Reading an antibody interface on the Lsr2 dimerization domain, mutant by mutant

Our target is an Lsr2 dimerization domain-containing protein from Actinoallomurus; Lsr2 proteins are known for binding and organizing DNA in actinobacteria. The site poses a mixed chemical problem. One face of a helix offers greasy residues, F40, L43 and L47, but polar and acidic neighbors, Q44, E45 and D48, sit among them. Beside it runs a strand, R22, D23, F24 and E25, where charged residues flank an aromatic ring. A binder must fill the greasy patches without stranding the charges.

The target sequence: MATKTIKIDDIDGRDGDDVAKRDFELGGLMYTIDLGDANFAKLQEILDQLAPFMQSAVKAKQAGRARKNTSDTPAGA

The binder is an antibody Fv, heavy chain H: and light chain L:, numbered sequentially along each chain. Residues without a prefix belong to the target, unless the sentence has just introduced them as the binder's.

The starting binder: VH: QVQLVESGGGSVQPGRSLRLSCEASGFDIEYYAMHWVRQPPGKGLEWVSSISALSGRTAYADSVKGRFTISRDNARNSLYLQMNSLRLEDTAFYYCAKFYLGLVADSNNFDYWGQGTLVTVSS VL: QSVLTQPPSASGTPGQRVTISCSGSSSNIGGYYVYWYQQLPGTAPKLLIYRNDQRPSGVPDRFSGSRSGTSASLAISGLRSEDEADYYCAALDVSGSPVAVFGTGTKVTVL

Structures and binding effects alike are computed here, not measured, and they could be wrong.

The first mutant carries two replacements, H:A53P in CDR-H2 and H:A105F in CDR-H3. In the starting design, H:A53 only grazes A41 and E45, while H:A105 pairs backbone to backbone with D23. With H:A53P and H:A105F in place, predicted binding rises by a large margin, so both are carried forward. H:P53 now packs against A41 and E45. H:F105 keeps the backbone pairing and adds packing on D23 and M30. Probably the added nonpolar surface helps, though the two replacements cannot be separated.

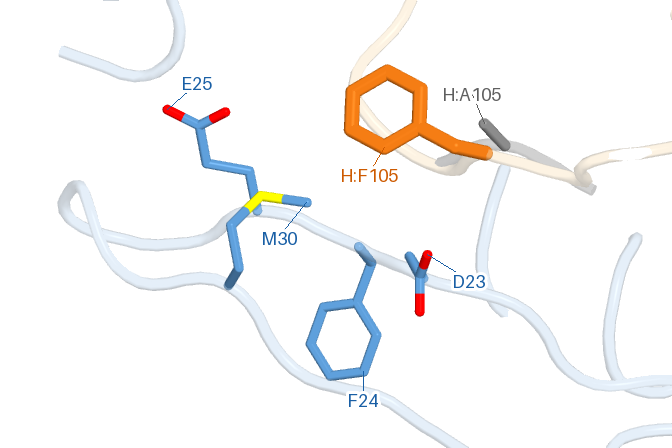
H:A105F beside target residues D23, F24, E25 and M30, with the old side chain gray, the new one orange and the target blue. These views use one predicted model apiece and draw its polar contacts as dashes; the discussion ignores those that don't recur across predictions.

The next mutant returns to the same two positions with H:P53W and H:F105R. The parent sequence has H:P53 against A41 and E45, and H:F105 against D23 and M30. The computed verdict on this pair is strongly destabilizing for binding, and the parent sequence stays. The model places neither new side chain reliably, so there are no contacts to read. Arginine might have been expected to like D23, but it is a poor substitute for phenylalanine's greasy ring, which may be part of the trouble.

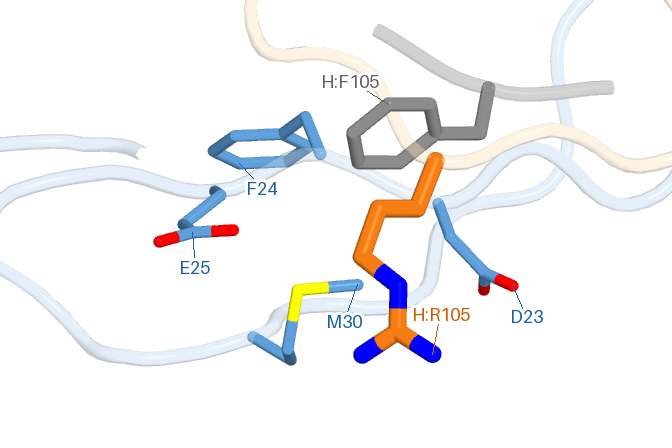
H:F105R laid onto the earlier design's pose, near D23, F24, E25 and M30.

Now H:Y100T and H:L103W, both in CDR-H3. H:Y100 packs on Q44 and D48 and hydrogen-bonds to D48; H:L103 pairs through its backbone with E25 and packs on E25 and A75. The predicted outcome of H:Y100T with H:L103W is a strongly destabilized complex, and the parent sequence is kept. H:T100 merely brushes Q44. H:W103 keeps the backbone pairing but packs on A51 and M54 instead, and L:P98 loses its contacts with D48 and P52. The likely cost is that a small threonine cannot replace tyrosine's contacts, and a bulky tryptophan may crowd its neighbors.

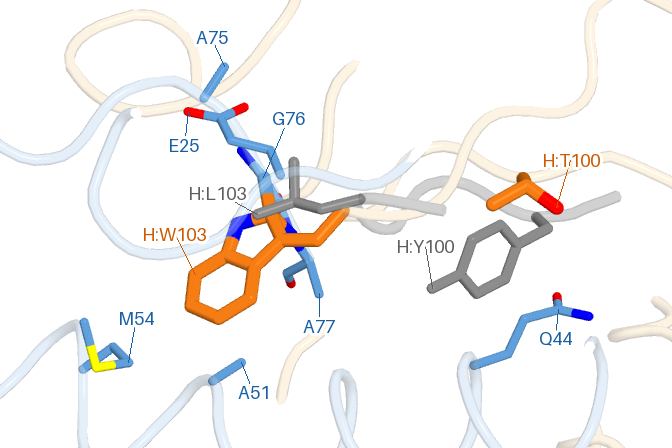
H:L103W and H:Y100T, with E25, Q44, A51, M54 and A75 among the target residues drawn.

Three replacements come next: H:S107L in CDR-H3, L:Y33F in CDR-L1 and L:L92I in CDR-L3. H:S107 has no steady contact in the parent sequence, L:Y33 hydrogen-bonds to E25, and L:L92 just reaches D48. Following these replacements, the modelled complex shows improved binding, a plain gain, and all three are carried forward. L:F33 gives up the hydrogen bond and packs on E25, M30 and A75. Neither H:L107 nor L:I92 makes a steady contact. Elsewhere, H:Y31 gains a backbone hydrogen bond to Q44, H:L103 now packs on L47, and L:R51 forms a salt bridge with D23, while H:Y100 loses its contacts with Q44 and D48. Greasy packing by L:F33 may contribute, but nothing here isolates it.

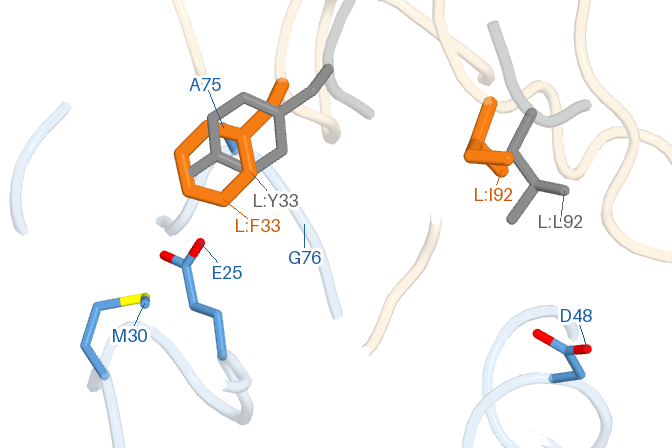
L:Y33F and L:L92I near E25, M30, D48, A75 and G76.

The following mutant combines H:P53A, H:F105A and L:F33Y. In the new parent sequence, H:P53 packs on A41, Q44 and E45, H:F105 pairs with and packs on D23, and L:F33 packs on E25, M30 and A75. For this variant, the predicted strength of binding shrinks sharply, and the parent sequence stands. H:A53 keeps only A41, H:A105 keeps only its backbone pairing, and L:Y33 swaps its packing for a hydrogen bond to E25. The likely reason is the loss of nonpolar packing at all three places together.

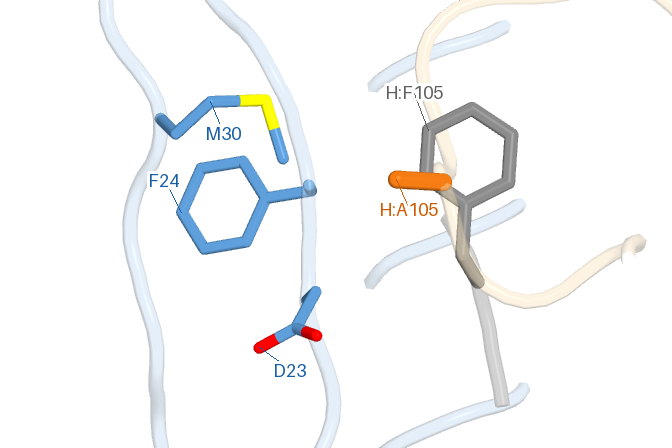
H:F105A beside D23, F24 and M30.

Next, H:L103T, H:V104F and L:G96V. H:L103 packs on L47; H:V104 sits against F24, F40, L43, Q44 and L47; L:G96 scarcely meets P52. Relative to the parent sequence, this trio is predicted to weaken the association with the target greatly, and it is dropped. The whole pose shifts. H:T103 only skims F24 and E25, H:F104 loses L43, and L:V96 finds nothing steady. Polar threonine suits greasy L47 poorly, and the larger ring at 104 may not fit where valine did.

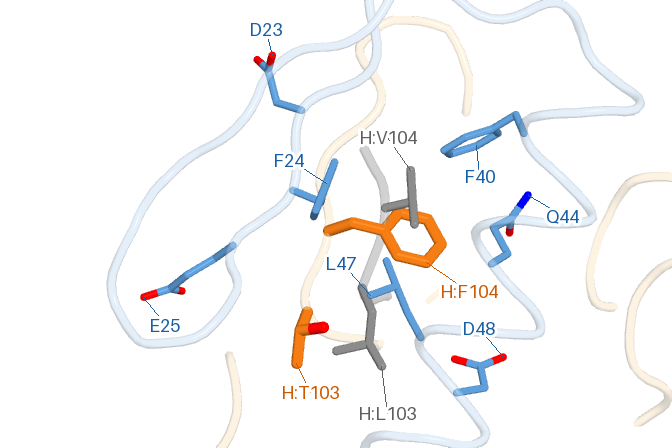
H:V104F and H:L103T, with F24, E25, F40, Q44 and L47 among the target residues drawn.

Here is a charge question: H:R57D in CDR-H2, together with L:Y32F in CDR-L1. H:R57 forms salt bridges with E45 and D48 and packs on Q49; L:Y32 lightly touches A51, Q55 and A75. With H:R57D and L:Y32F in place, predicted binding falls a long way, and the parent sequence remains. H:D57 makes no steady contact, although L:F32 packs on A51 and Q55 and H:Y100 regains Q44 and D48. The likeliest reason is charge, since an acid now replaces the base that paired with two acids.

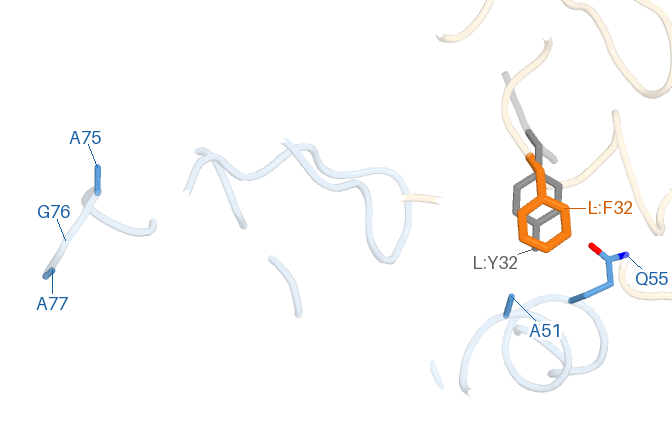
L:Y32F near A51, Q55, A75, G76 and A77.

The next mutant brings in tyrosine three times: H:A33Y in CDR-H1, H:F105Y and L:F33Y. H:A33 barely meets Q44, while H:F105 and L:F33 hold the contacts already described. The model's verdict is strongly destabilizing for binding, and the parent sequence is retained. H:Y33 does gain packing and a hydrogen bond at D48, and H:Y105 keeps its contacts with D23. But L:Y33 again trades packing for a hydrogen bond to E25, and H:L103 comes off L47. Added polarity in greasy spots is a possible cause, not a proven one.

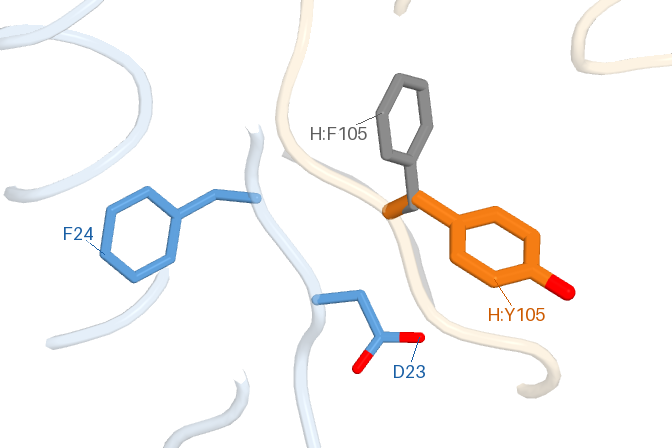
H:F105Y beside D23 and F24.

A pair of close relatives follows, H:L103I with L:V94I in CDR-L3. H:L103 packs on L47, and L:V94 packs on Q55. The predicted outcome of H:L103I and L:V94I is a strongly destabilized complex, and the parent sequence holds. H:I103 still packs on L47, and L:I94 even adds A51; the one recorded loss is L:F33's packing on E25. These contacts don't explain so large a drop.

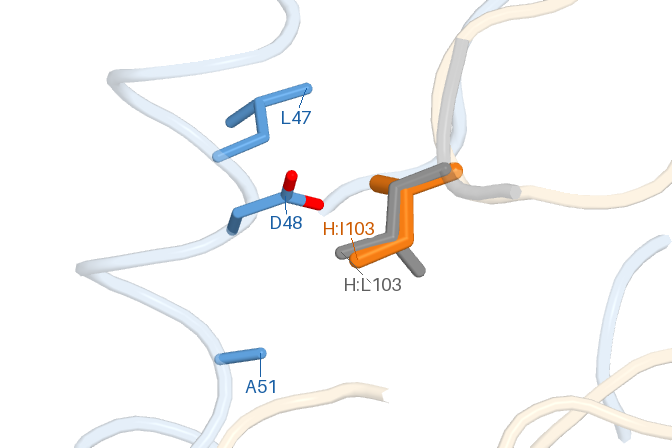
H:L103I near L47, D48 and A51.

Now H:Y31R in CDR-H1, with L:Y32L and L:F33L. H:Y31 packs on D37, A38 and A41 and makes a backbone hydrogen bond to Q44; L:Y32 lightly touches A51, Q55 and A75, and L:F33 packs on E25, M30 and A75. Following these replacements, the modelled complex shows badly impaired binding, and the parent sequence stays. H:R31 gains a salt bridge with D37 but leaves A38 and A41. L:L32 has no steady contact, and L:L33 only grazes E25 and M30. The new salt bridge probably does not repay the lost packing.

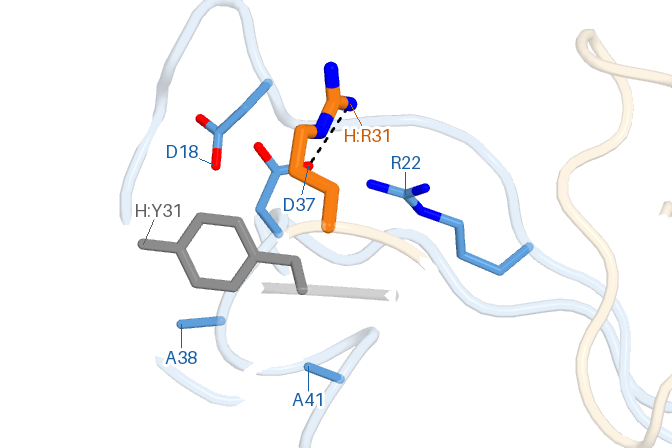
H:Y31R near D18, R22, D37, A38 and A41.

Then H:Y31F, H:L54F and H:L103I. H:Y31 and H:L103 we have met; H:L54, in CDR-H2, packs on A41 and K42. For this variant, the predicted strength of binding shrinks markedly, and the parent sequence is kept. H:F31 and H:I103 keep their listed contacts, and H:F54 adds A38. What disappears is a hydrogen bond from H:S55 to E45. Perhaps the larger ring at 54 disturbs its neighbor.

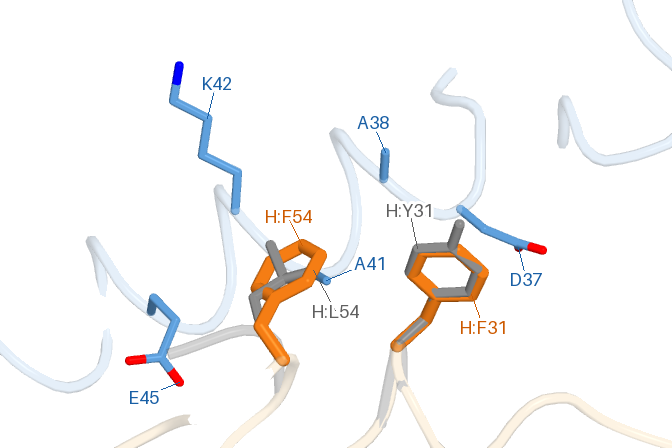
H:Y31F and H:L54F near D37, A38, A41, K42 and E45.

On the light chain, the next mutant pairs L:Y32A with L:G96M. L:Y32 lightly touches A51, Q55 and A75, and L:G96 hardly meets P52. Relative to the parent sequence, L:Y32A with L:G96M is predicted to weaken the association with the target, plainly rather than drastically, and it is not carried forward. L:A32 touches nothing steadily, L:M96 does no more than the glycine did, and H:D106 loses its packing on F40. The small alanine probably gives up useful surface.

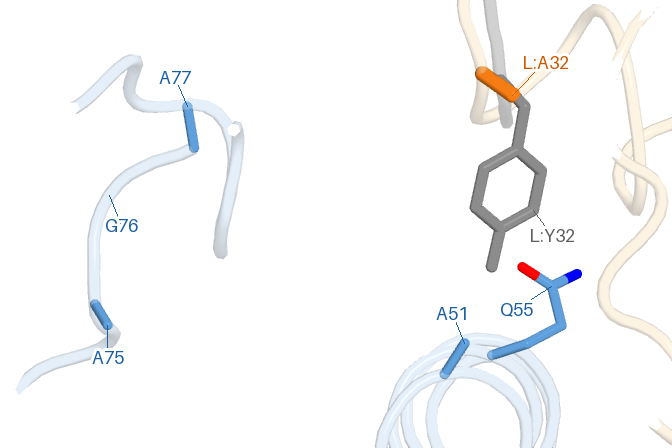
L:Y32A near A51, Q55, A75, G76 and A77.

H:L54F returns, this time with L:Y32F. The parent H:L54 packs on A41 and K42, and L:Y32 makes its light contacts. With H:L54F and L:Y32F in place, predicted binding falls steeply, and the parent sequence stays. Both rings pack, H:F54 on A38, A41 and K42, L:F32 on A51 and Q55. Yet the hydrogen bond from H:S55 to E45 goes again, as do H:Y31's backbone bond to Q44 and L:P98's packing on D48. More packing at the edited positions may not offset those losses.

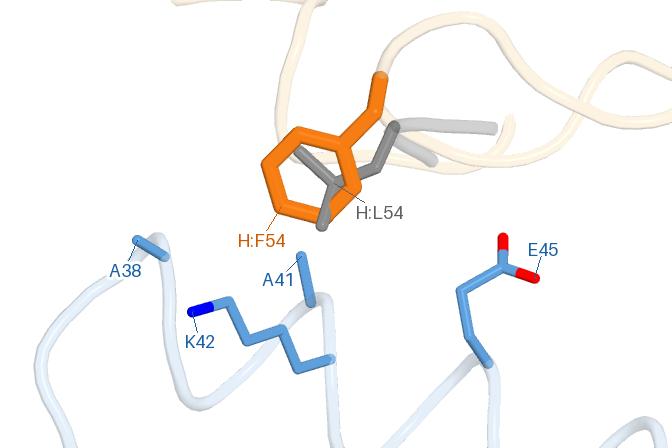
H:L54F near A38, A41, K42 and E45.

Next come neighbors in CDR-H3, H:F105P and H:D106E. H:F105 pairs with D23 through its backbone and packs there; H:D106 forms a salt bridge with R22 and packs on R22 and F40. The computed verdict is strongly destabilizing for binding, so the parent sequence survives. The model gives no trustworthy placement for either residue. Glutamate keeps the negative charge but is longer, and proline's rigid ring may disturb the backbone pairing.

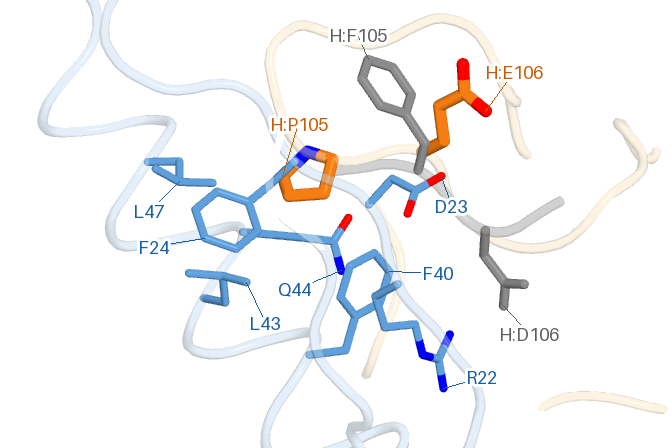
H:F105P and H:D106E, with R22, D23, F24 and F40 among the target residues drawn.

Three light-chain replacements follow: L:S26W, L:V94Y and L:G96K. L:S26 makes a backbone hydrogen bond to Q55, L:V94 packs on Q55, and L:G96 lies close to P52. The predicted outcome of this trio is a strongly destabilized complex, and the parent sequence remains. L:W26 loses the hydrogen bond and only skims Q55; L:Y94 packs on A51 and Q55; L:K96 finds no steady partner. Tryptophan's bulk may be what costs the bond.

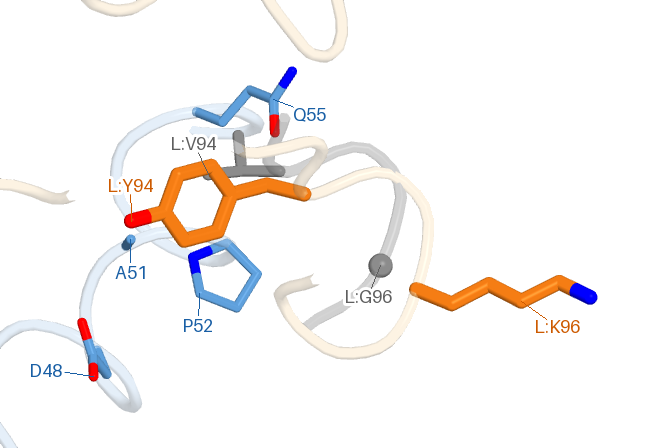
L:V94Y and L:G96K near D48, A51, P52 and Q55.

And then H:P53L with L:Y32V. H:P53 packs on A41, Q44 and E45, and L:Y32 touches A51, Q55 and A75 lightly. Following H:P53L and L:Y32V, the modelled complex shows severely impaired binding, and the parent sequence is unchanged. Neither new side chain can be placed with confidence, so the contacts offer no explanation.

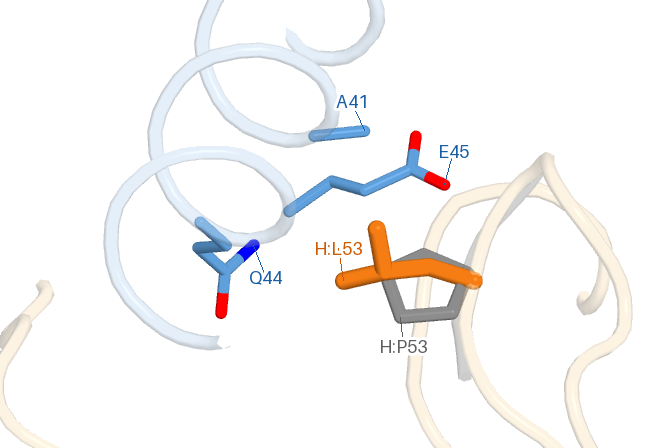
H:P53L near A41, Q44 and E45.

That leaves the parent sequence from the mutant with H:S107L, L:Y33F and L:L92I as the overall best. It also carries H:A53P and H:A105F, and it is predicted to bind far better than the start, through an interface modelled with moderate confidence.

The final binder: VH: QVQLVESGGGSVQPGRSLRLSCEASGFDIEYYAMHWVRQPPGKGLEWVSSISPLSGRTAYADSVKGRFTISRDNARNSLYLQMNSLRLEDTAFYYCAKFYLGLVFDLNNFDYWGQGTLVTVSS VL: QSVLTQPPSASGTPGQRVTISCSGSSSNIGGYFVYWYQQLPGTAPKLLIYRNDQRPSGVPDRFSGSRSGTSASLAISGLRSEDEADYYCAAIDVSGSPVAVFGTGTKVTVL

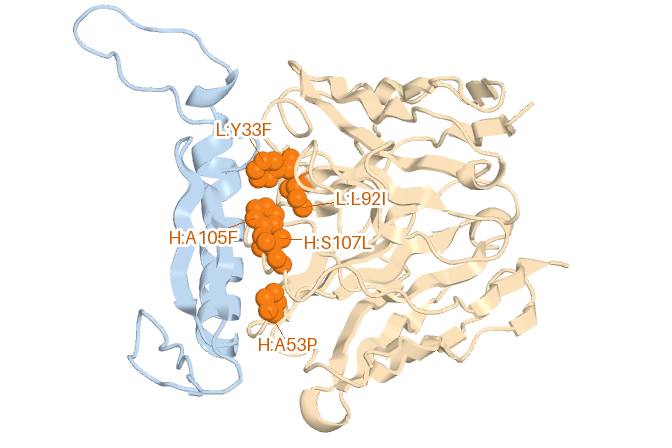
The whole final complex, target pale blue and binder pale orange, with side chains that differ from the start as orange spheres.

So what does this target want? Every mutant changed more than one residue, so these lessons are what the predictions favor, not proofs. On the heavy chain, they favor proline at 53 against A41, Q44 and E45, and phenylalanine at 105 beside D23; alanine, arginine, tyrosine and proline at 105 all came with large predicted losses. Between the helix and the strand, they favor keeping the compact, greasy pair H:L103 and H:V104. Even isoleucine at 103 fared badly in both its combinations, for reasons the contacts don't show.

Charges seem to need their opposites: a basic residue at H:57 for E45 and D48, aspartate at H:106 for R22, and arginine at L:51 for D23, although that last one was never varied. H:Y31 and H:L54 look best left alone, since the replacements tried there brought no predicted benefit. On the light chain, the predictions favor phenylalanine at 33 for M30 and A75, tyrosine at 32, and the original small residues at 26, 94 and 96. What to avoid, as far as the predictions go, is an acid facing E45 and D48, and polar groups in greasy spots. Nor do a larger side chain and more contacts guarantee stronger predicted binding.